The target is a cupin type-2 domain-containing protein: MKTYSKTKIGNEGRVELHDQLGLTGAEISINQMPAGSNVPFVHAHKNNEEIYGILSGKGKAVIDGDEISLEAGDWLRISPAAKRQFFAGDDSSITYICIQVKENSLEGYTMDDAVAY

The starting nanobody, numbered sequentially rather than by an antibody scheme: EVQLVESGGRLVRTGGSLRLSCAASGRTSSINDMGWFRQAPGKEREVVAAIDLKVGYTWHADFVKGRFTISRDNAKNTVYLQMNSLKPEDTAVYYCAARVILGSPTEYTMYWGQGTQVTVSS

Predicted complex (target, then binder):
């Protein structure tokens, strides 16, 4: 088994990388939402926090009743229990990365984990 | 008021396929989202798949991994759930749901169907 995996993302509306790359610590999706669309319904998670990075376009999120404008360069962390729904702009698509990881699982972070050769 | 009627639930064998239908009636033009939830005995209700009715953007829960597909007909009054490669853990009552947004995204009403039983046997 190789020590790495690589894939390429096409123009799909949503692509999940867990299976394509054999991820073991996170799920990562690339999401391309057309103008005027929304993620249907409000949802939350039991255990996983989600991190969103906006790559292009404009939209908004409604998180526990708060409306938050989104544009390229914005990053969000959303706690597991928070109820959220995402919207593309009325006249703009939005493309974002979503990273889903188990809350409180960050270990071995930073310089102490790195080994130089 | 919105009324939702599910149909199509039945007993199927593992690996089989099934299509559920949900017909909406009443004030259907006010519906923003429709979708499918399921509830197995002793478990909480969970969203399975959903669609926004404005542009047809779809969403599917991770646990269905491309096995289930939500769709709608051109009239936008009926949504379907195509379920392929069924597993015993898919056994549940499946509920159609509709969300009507009242002026802002934080003000909404949910409507539920009566549920349709799906049972997957070994």

Every structure, gain, loss and neutral result here is a computational estimate rather than a measurement.

## Step 1: D33S and Y57H

Binder D33 in CDR1 hydrogen-bonds to target N38 and the F41 backbone, while Y57 in CDR2 lies across target M33, P34 and S37–V39. The variant severely underperforms the starting design in silico and cannot be placed reliably. Serine may be too short for those bonds, or histidine too polar for that surface.

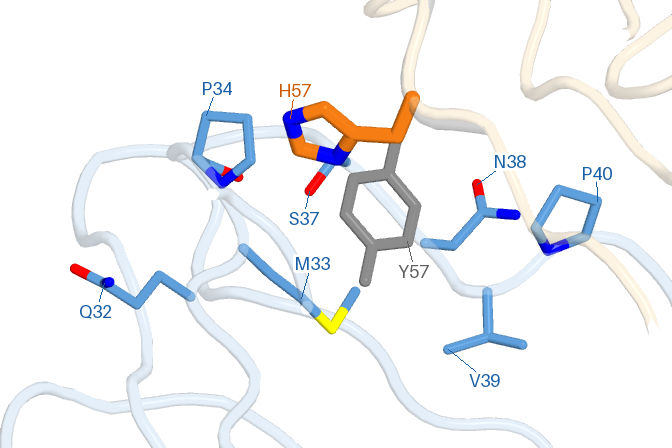
Y57H, overlaid on the earlier pose, with the old side chain gray, the new one orange, and target residues including M33, P34 and S37 blue. The close-ups each come from a single predicted structure, whose polar contacts are dashed; the text goes by what most predictions agree on, which may be fewer bonds.

## Step 2: I51Y and R99F

Binder I51 in CDR2 only grazes target P40; R99 in CDR3 rests on target F41 and hydrogen-bonds to Q85. The pair is predicted to impair binding, leaving no dependable pose. Either new ring might be hard to accommodate.

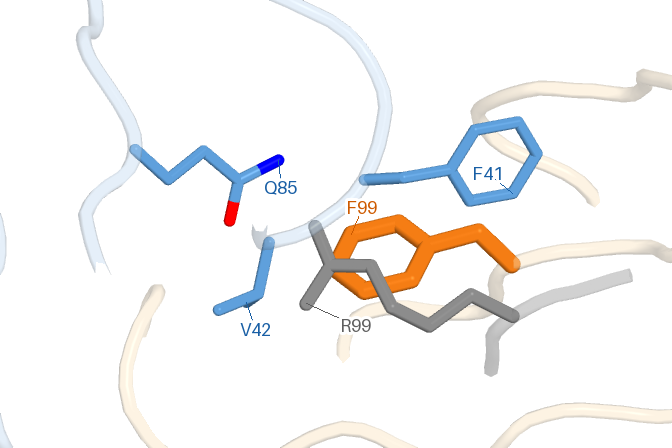
R99F beside target F41, V42 and Q85.

## Step 3: D52E and V55A

In CDR2, D52 touches target S37 and bonds to the N38 backbone, and V55 covers target P34, G36 and S37. This combination underperforms in silico, and its placement is uncertain. Alanine may cover that stretch too thinly, though the changes are not separated.

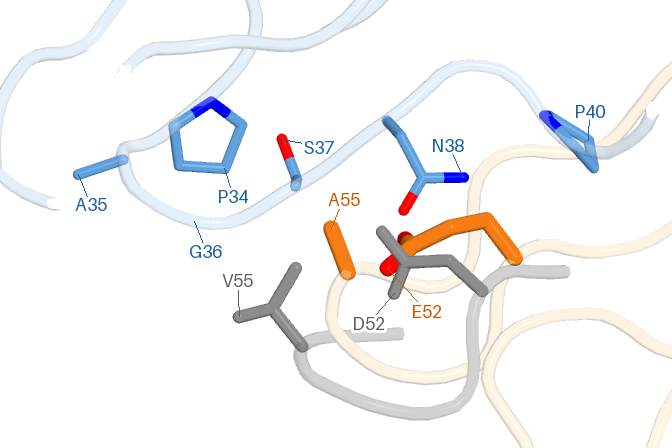
D52E and V55A near target P34, G36, S37 and N38.

## Step 4: I51V and T106S

Binder I51 skims target P40, and T106 in CDR3 sits against target G65. Trimming a carbon from each is predicted to improve binding, and this variant becomes the current lead. Both contacts persist, and binder W59 now reaches target P40. A subtle repacking of CDR2 could be responsible.

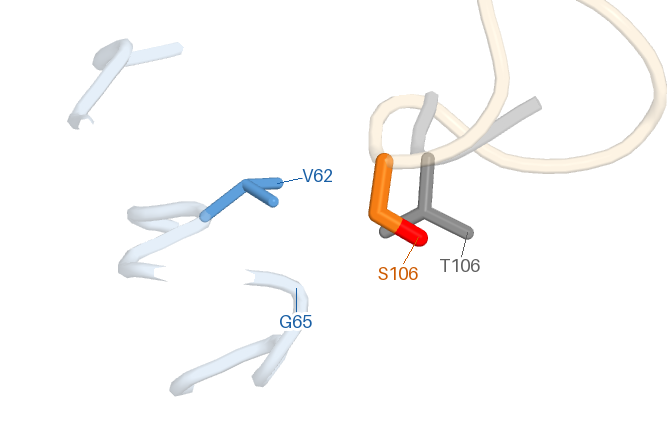
T106S beside target V62 and G65.

## Step 5: D33I and V55E

In the current lead, D33 hydrogen-bonds to target N38, Q85 and the F41 backbone; binder V55 contacts target P34, G36 and S37. Predicted binding is greatly impaired, with no credible pose. Isoleucine cannot make aspartate's side-chain bonds, and glutamate may bring an unpaired charge into a close contact.

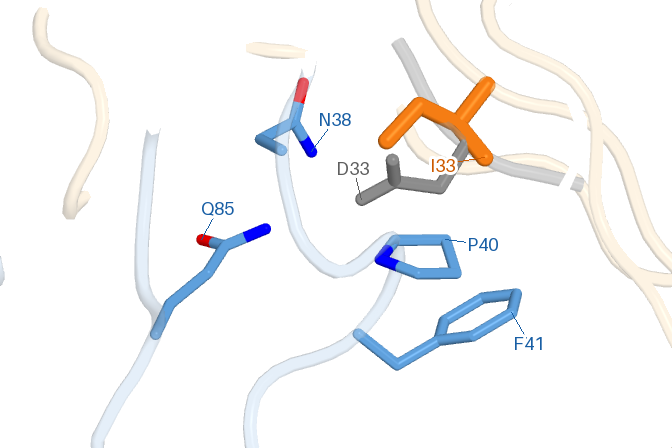
D33I with target N38, P40, F41 and Q85.

## Step 6: M34E and A50N

Binder M34 in CDR1 hardly reaches target F41, whereas A50 in CDR2 nestles against target P40 and F41. The variant underperforms by a wide margin in silico and finds no settled position. Residue 34 usually points into a nanobody's core, where charge is costly, and asparagine may crowd the target's nonpolar rings.

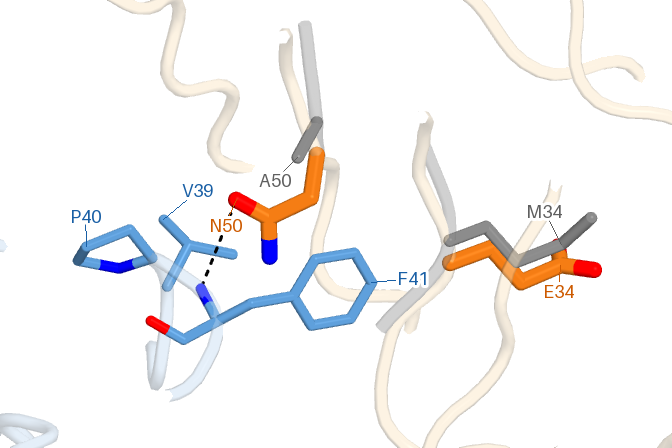
A50N and M34E near target V39, P40 and F41.

## Step 7: S106R and M110L

In CDR3, S106 meets target G65 and M110 leans on target F41. Together the changes are predicted to impair binding. Both contacts survive, and R106 adds a hydrogen bond to the target G65 backbone, so the contacts do not explain the decline.

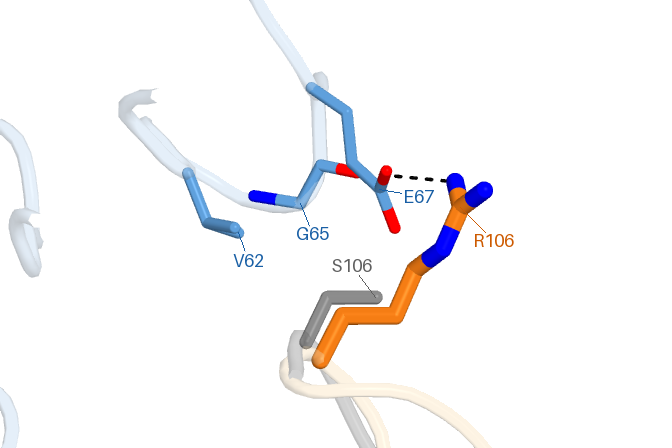
S106R with target V62, G65 and E67.

## Step 8: W59Q

Binder W59 in CDR2 rests against target P40. In silico, the glutamine variant outperforms the current lead and replaces it. Q59 retains the P40 contact and also touches target R14. A slimmer, polar side chain probably suits the neighbourhood of that arginine better than a bulky indole.

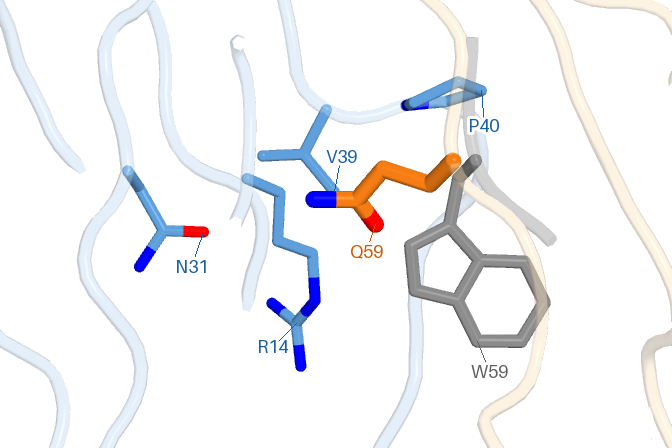
W59Q among target R14, N31, V39 and P40.

## Step 9: K54Q

Binder K54 in CDR2 donates a hydrogen bond to target N38. The change is predicted to impair binding. Q54 still bonds to N38, but binder Y57 loses contact with target G13. Lysine's reach or charge may help seat the loop.

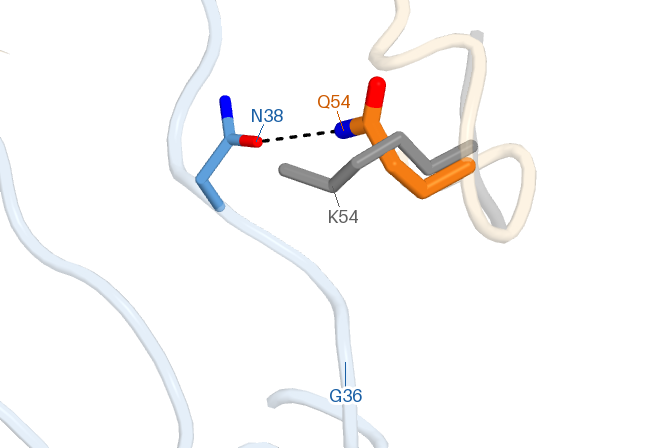
K54Q beside target G36 and N38.

## Step 10: D33E and Y108F

Binder D33 bonds to target N38 and the F41 backbone, and Y108 in CDR3 covers target V42. The variant underperforms heavily in silico. E33 keeps those bonds and adds one to target Q85, and binder K54 gains one to the target G36 backbone. However, F108 scarcely reaches V42, and binder N32 and Y57 lose target N38 and G13, respectively. The longer acid may displace its neighbours, or the missing tyrosine hydroxyl may matter.

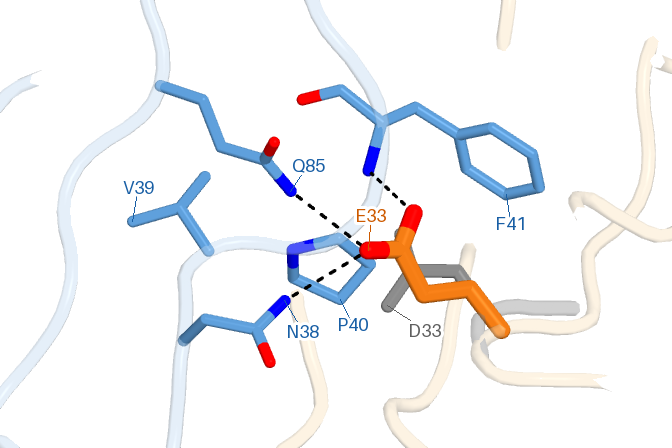
D33E with target N38, P40, F41 and Q85.

## Step 11: D52N and Y57P

Binder D52 touches target S37 and bonds to the N38 backbone. Binder Y57 bonds to the target G13 backbone and spreads over target M33, P34, S37 and V39. A large impairment of binding is predicted, without a trustworthy pose. Proline removes the aromatic surface and may distort CDR2, though the lost charge at 52 could contribute.

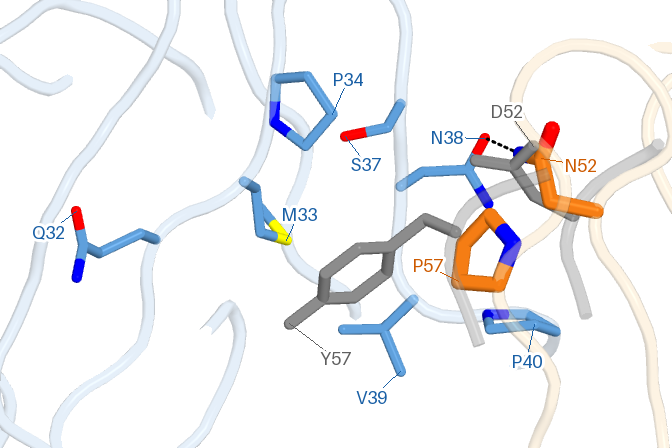
Y57P and D52N near target M33, P34, S37 and N38.

## Step 12: D52E and R99Q

Binder D52 contacts target S37 and the N38 backbone; binder R99 lies on target F41 and bonds to Q85. This pair outperforms the current lead in silico, and both changes are carried forward. E52 rests against S37 and N38 without the backbone bond. Q99 keeps arginine's contacts and adds a bond to the target V42 backbone.

Elsewhere in CDR3, I101 reaches target F87, while S104 and P105 engage target E67. The smaller, neutral glutamine may let this loop settle closer. D52E also featured in the losing step 3, so its own effect is unresolved.

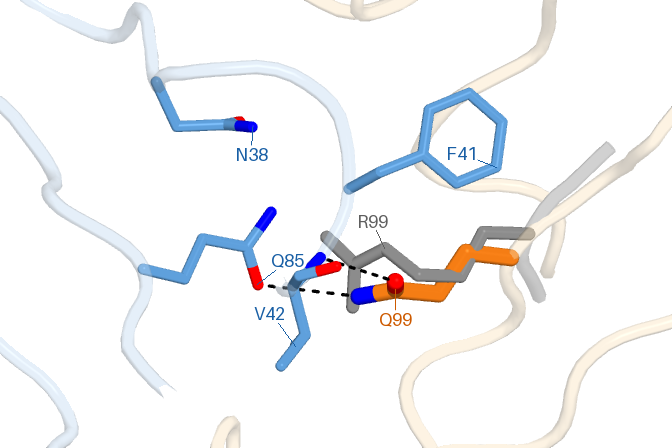
R99Q with target N38, F41, V42 and Q85.

## Step 13: K54S and P105M

Binder K54 bonds to target N38, and P105 in CDR3 fits against target V62, E67 and F87. The changes are predicted to impair binding sharply, and the complex has no reliable arrangement. Serine may fall short of N38, while methionine may lose a loop shape that proline holds.

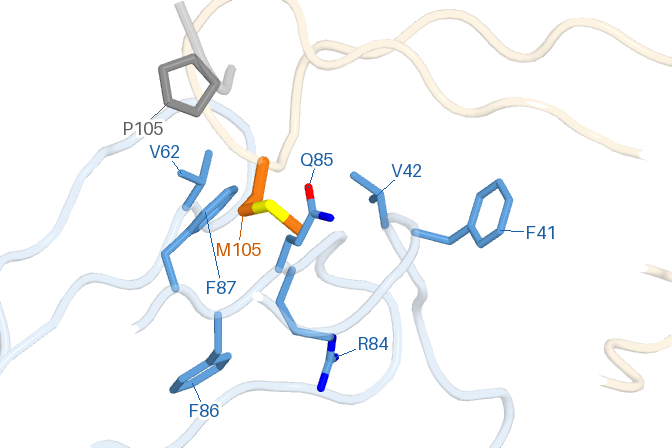
P105M, overlaid on the earlier pose, near target V62, Q85 and F87.

## Step 14: G35A and Y108R

Binder G35 in CDR1 lies just within reach of target F41, and Y108 contacts target V42. In silico, the variant greatly underperforms the current lead. A35 now presses on F41, R108 keeps V42 and bonds to target Q85, and binder K54 bonds to the target G36 backbone. Yet binder Q99 loses its V42 backbone bond. The added methyl may crowd F41, or arginine may disturb Q99.

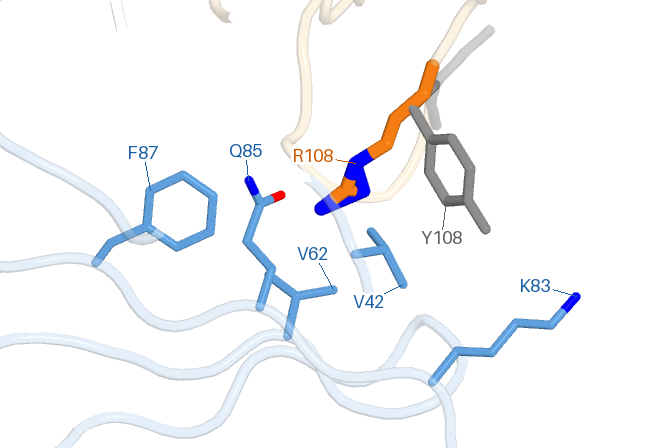
Y108R near target V42, K83 and Q85.

## Step 15: Y57F and Q99S

Binder Y57 covers target M33, P34, S37, V39 and P40; binder Q99 touches target F41 and bonds to Q85 and the V42 backbone. Predicted binding is essentially unchanged, and the current lead stays. F57 retains M33, P34 and S37, while S99 keeps only F41. This suggests that the remaining packing matters more than the lost hydrogen bonds.

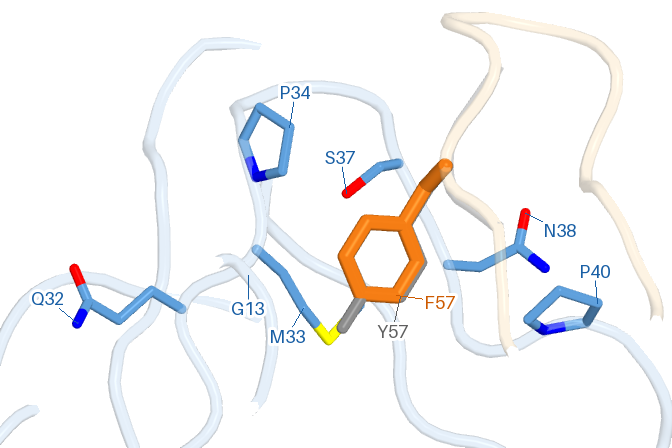
Y57F with target G13, M33, P34 and S37.

## Step 16: V51I and S106T

Binder V51 brushes target P40 and S106 touches target G65; both changes restore starting residues. The variant performs about level in silico and is not kept. I51 remains marginal, and T106 contacts target V62, G65 and E67. The advantage seen in step 4 apparently depends on the surrounding sequence.

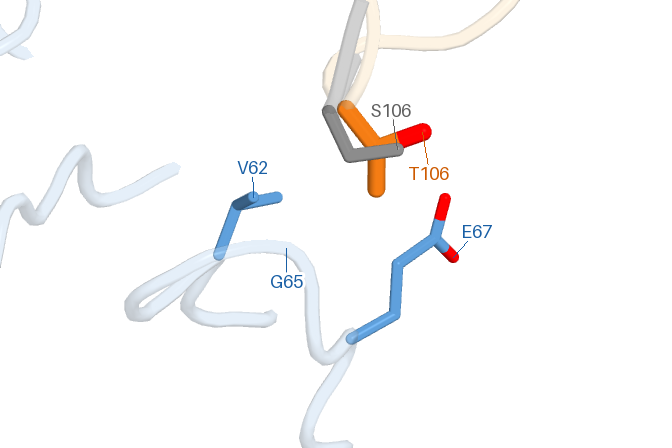
S106T beside target V62, G65 and E67.

## What the predictions favor

The best design comes from step 12. It carries I51V, D52E, W59Q, R99Q and T106S, and far outperforms the start in silico.

Final sequence: EVQLVESGGRLVRTGGSLRLSCAASGRTSSINDMGWFRQAPGKEREVVAAVELKVGYTQHADFVKGRFTISRDNAKNTVYLQMNSLKPEDTAVYYCAAQVILGSPSEYTMYWGQGTQVTVSS

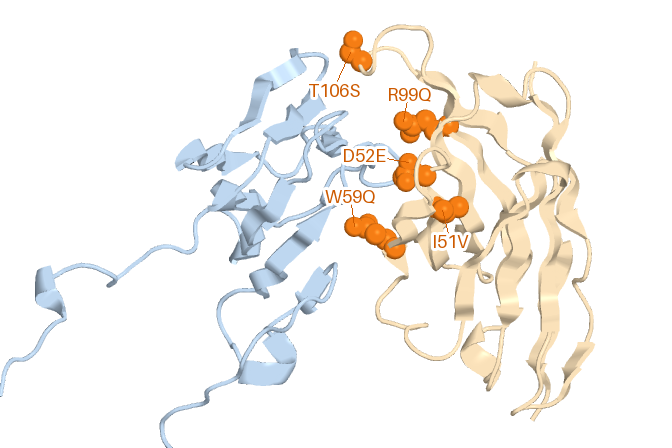
The final complex, with the target pale blue, the binder pale orange and side chains that differ from the start as orange spheres.

The predictions favor a binder that surrounds target P40 and F41, using A50, F37, A97 and M110 for nonpolar contact and leaving room at G35. Alongside, target N38 takes hydrogen bonds from binder N32, D33 and K54. Lysine is preferred to glutamine at 54, and every variant lacking D33 fares far worse, although each carries a second change.

Target M33–S37 is best covered by an aromatic tyrosine or phenylalanine at binder position 57, supported by V55. Glutamine is favored over tryptophan at 59, and E52 with Q99 over the original pair. In CDR3, I101, S104 and P105 engage the target's V62, E67 and F87 patch, Y108 covers target V42, and serine or threonine suits position 106.

Mostly on the evidence of paired changes, the predictions argue against charge at binder positions 34 and 55, extra bulk at 35 and 50, proline or histidine at 57, methionine at 105, and arginine at 106 or 108. Close fit around target F41 appears more valuable than an added hydrogen bond.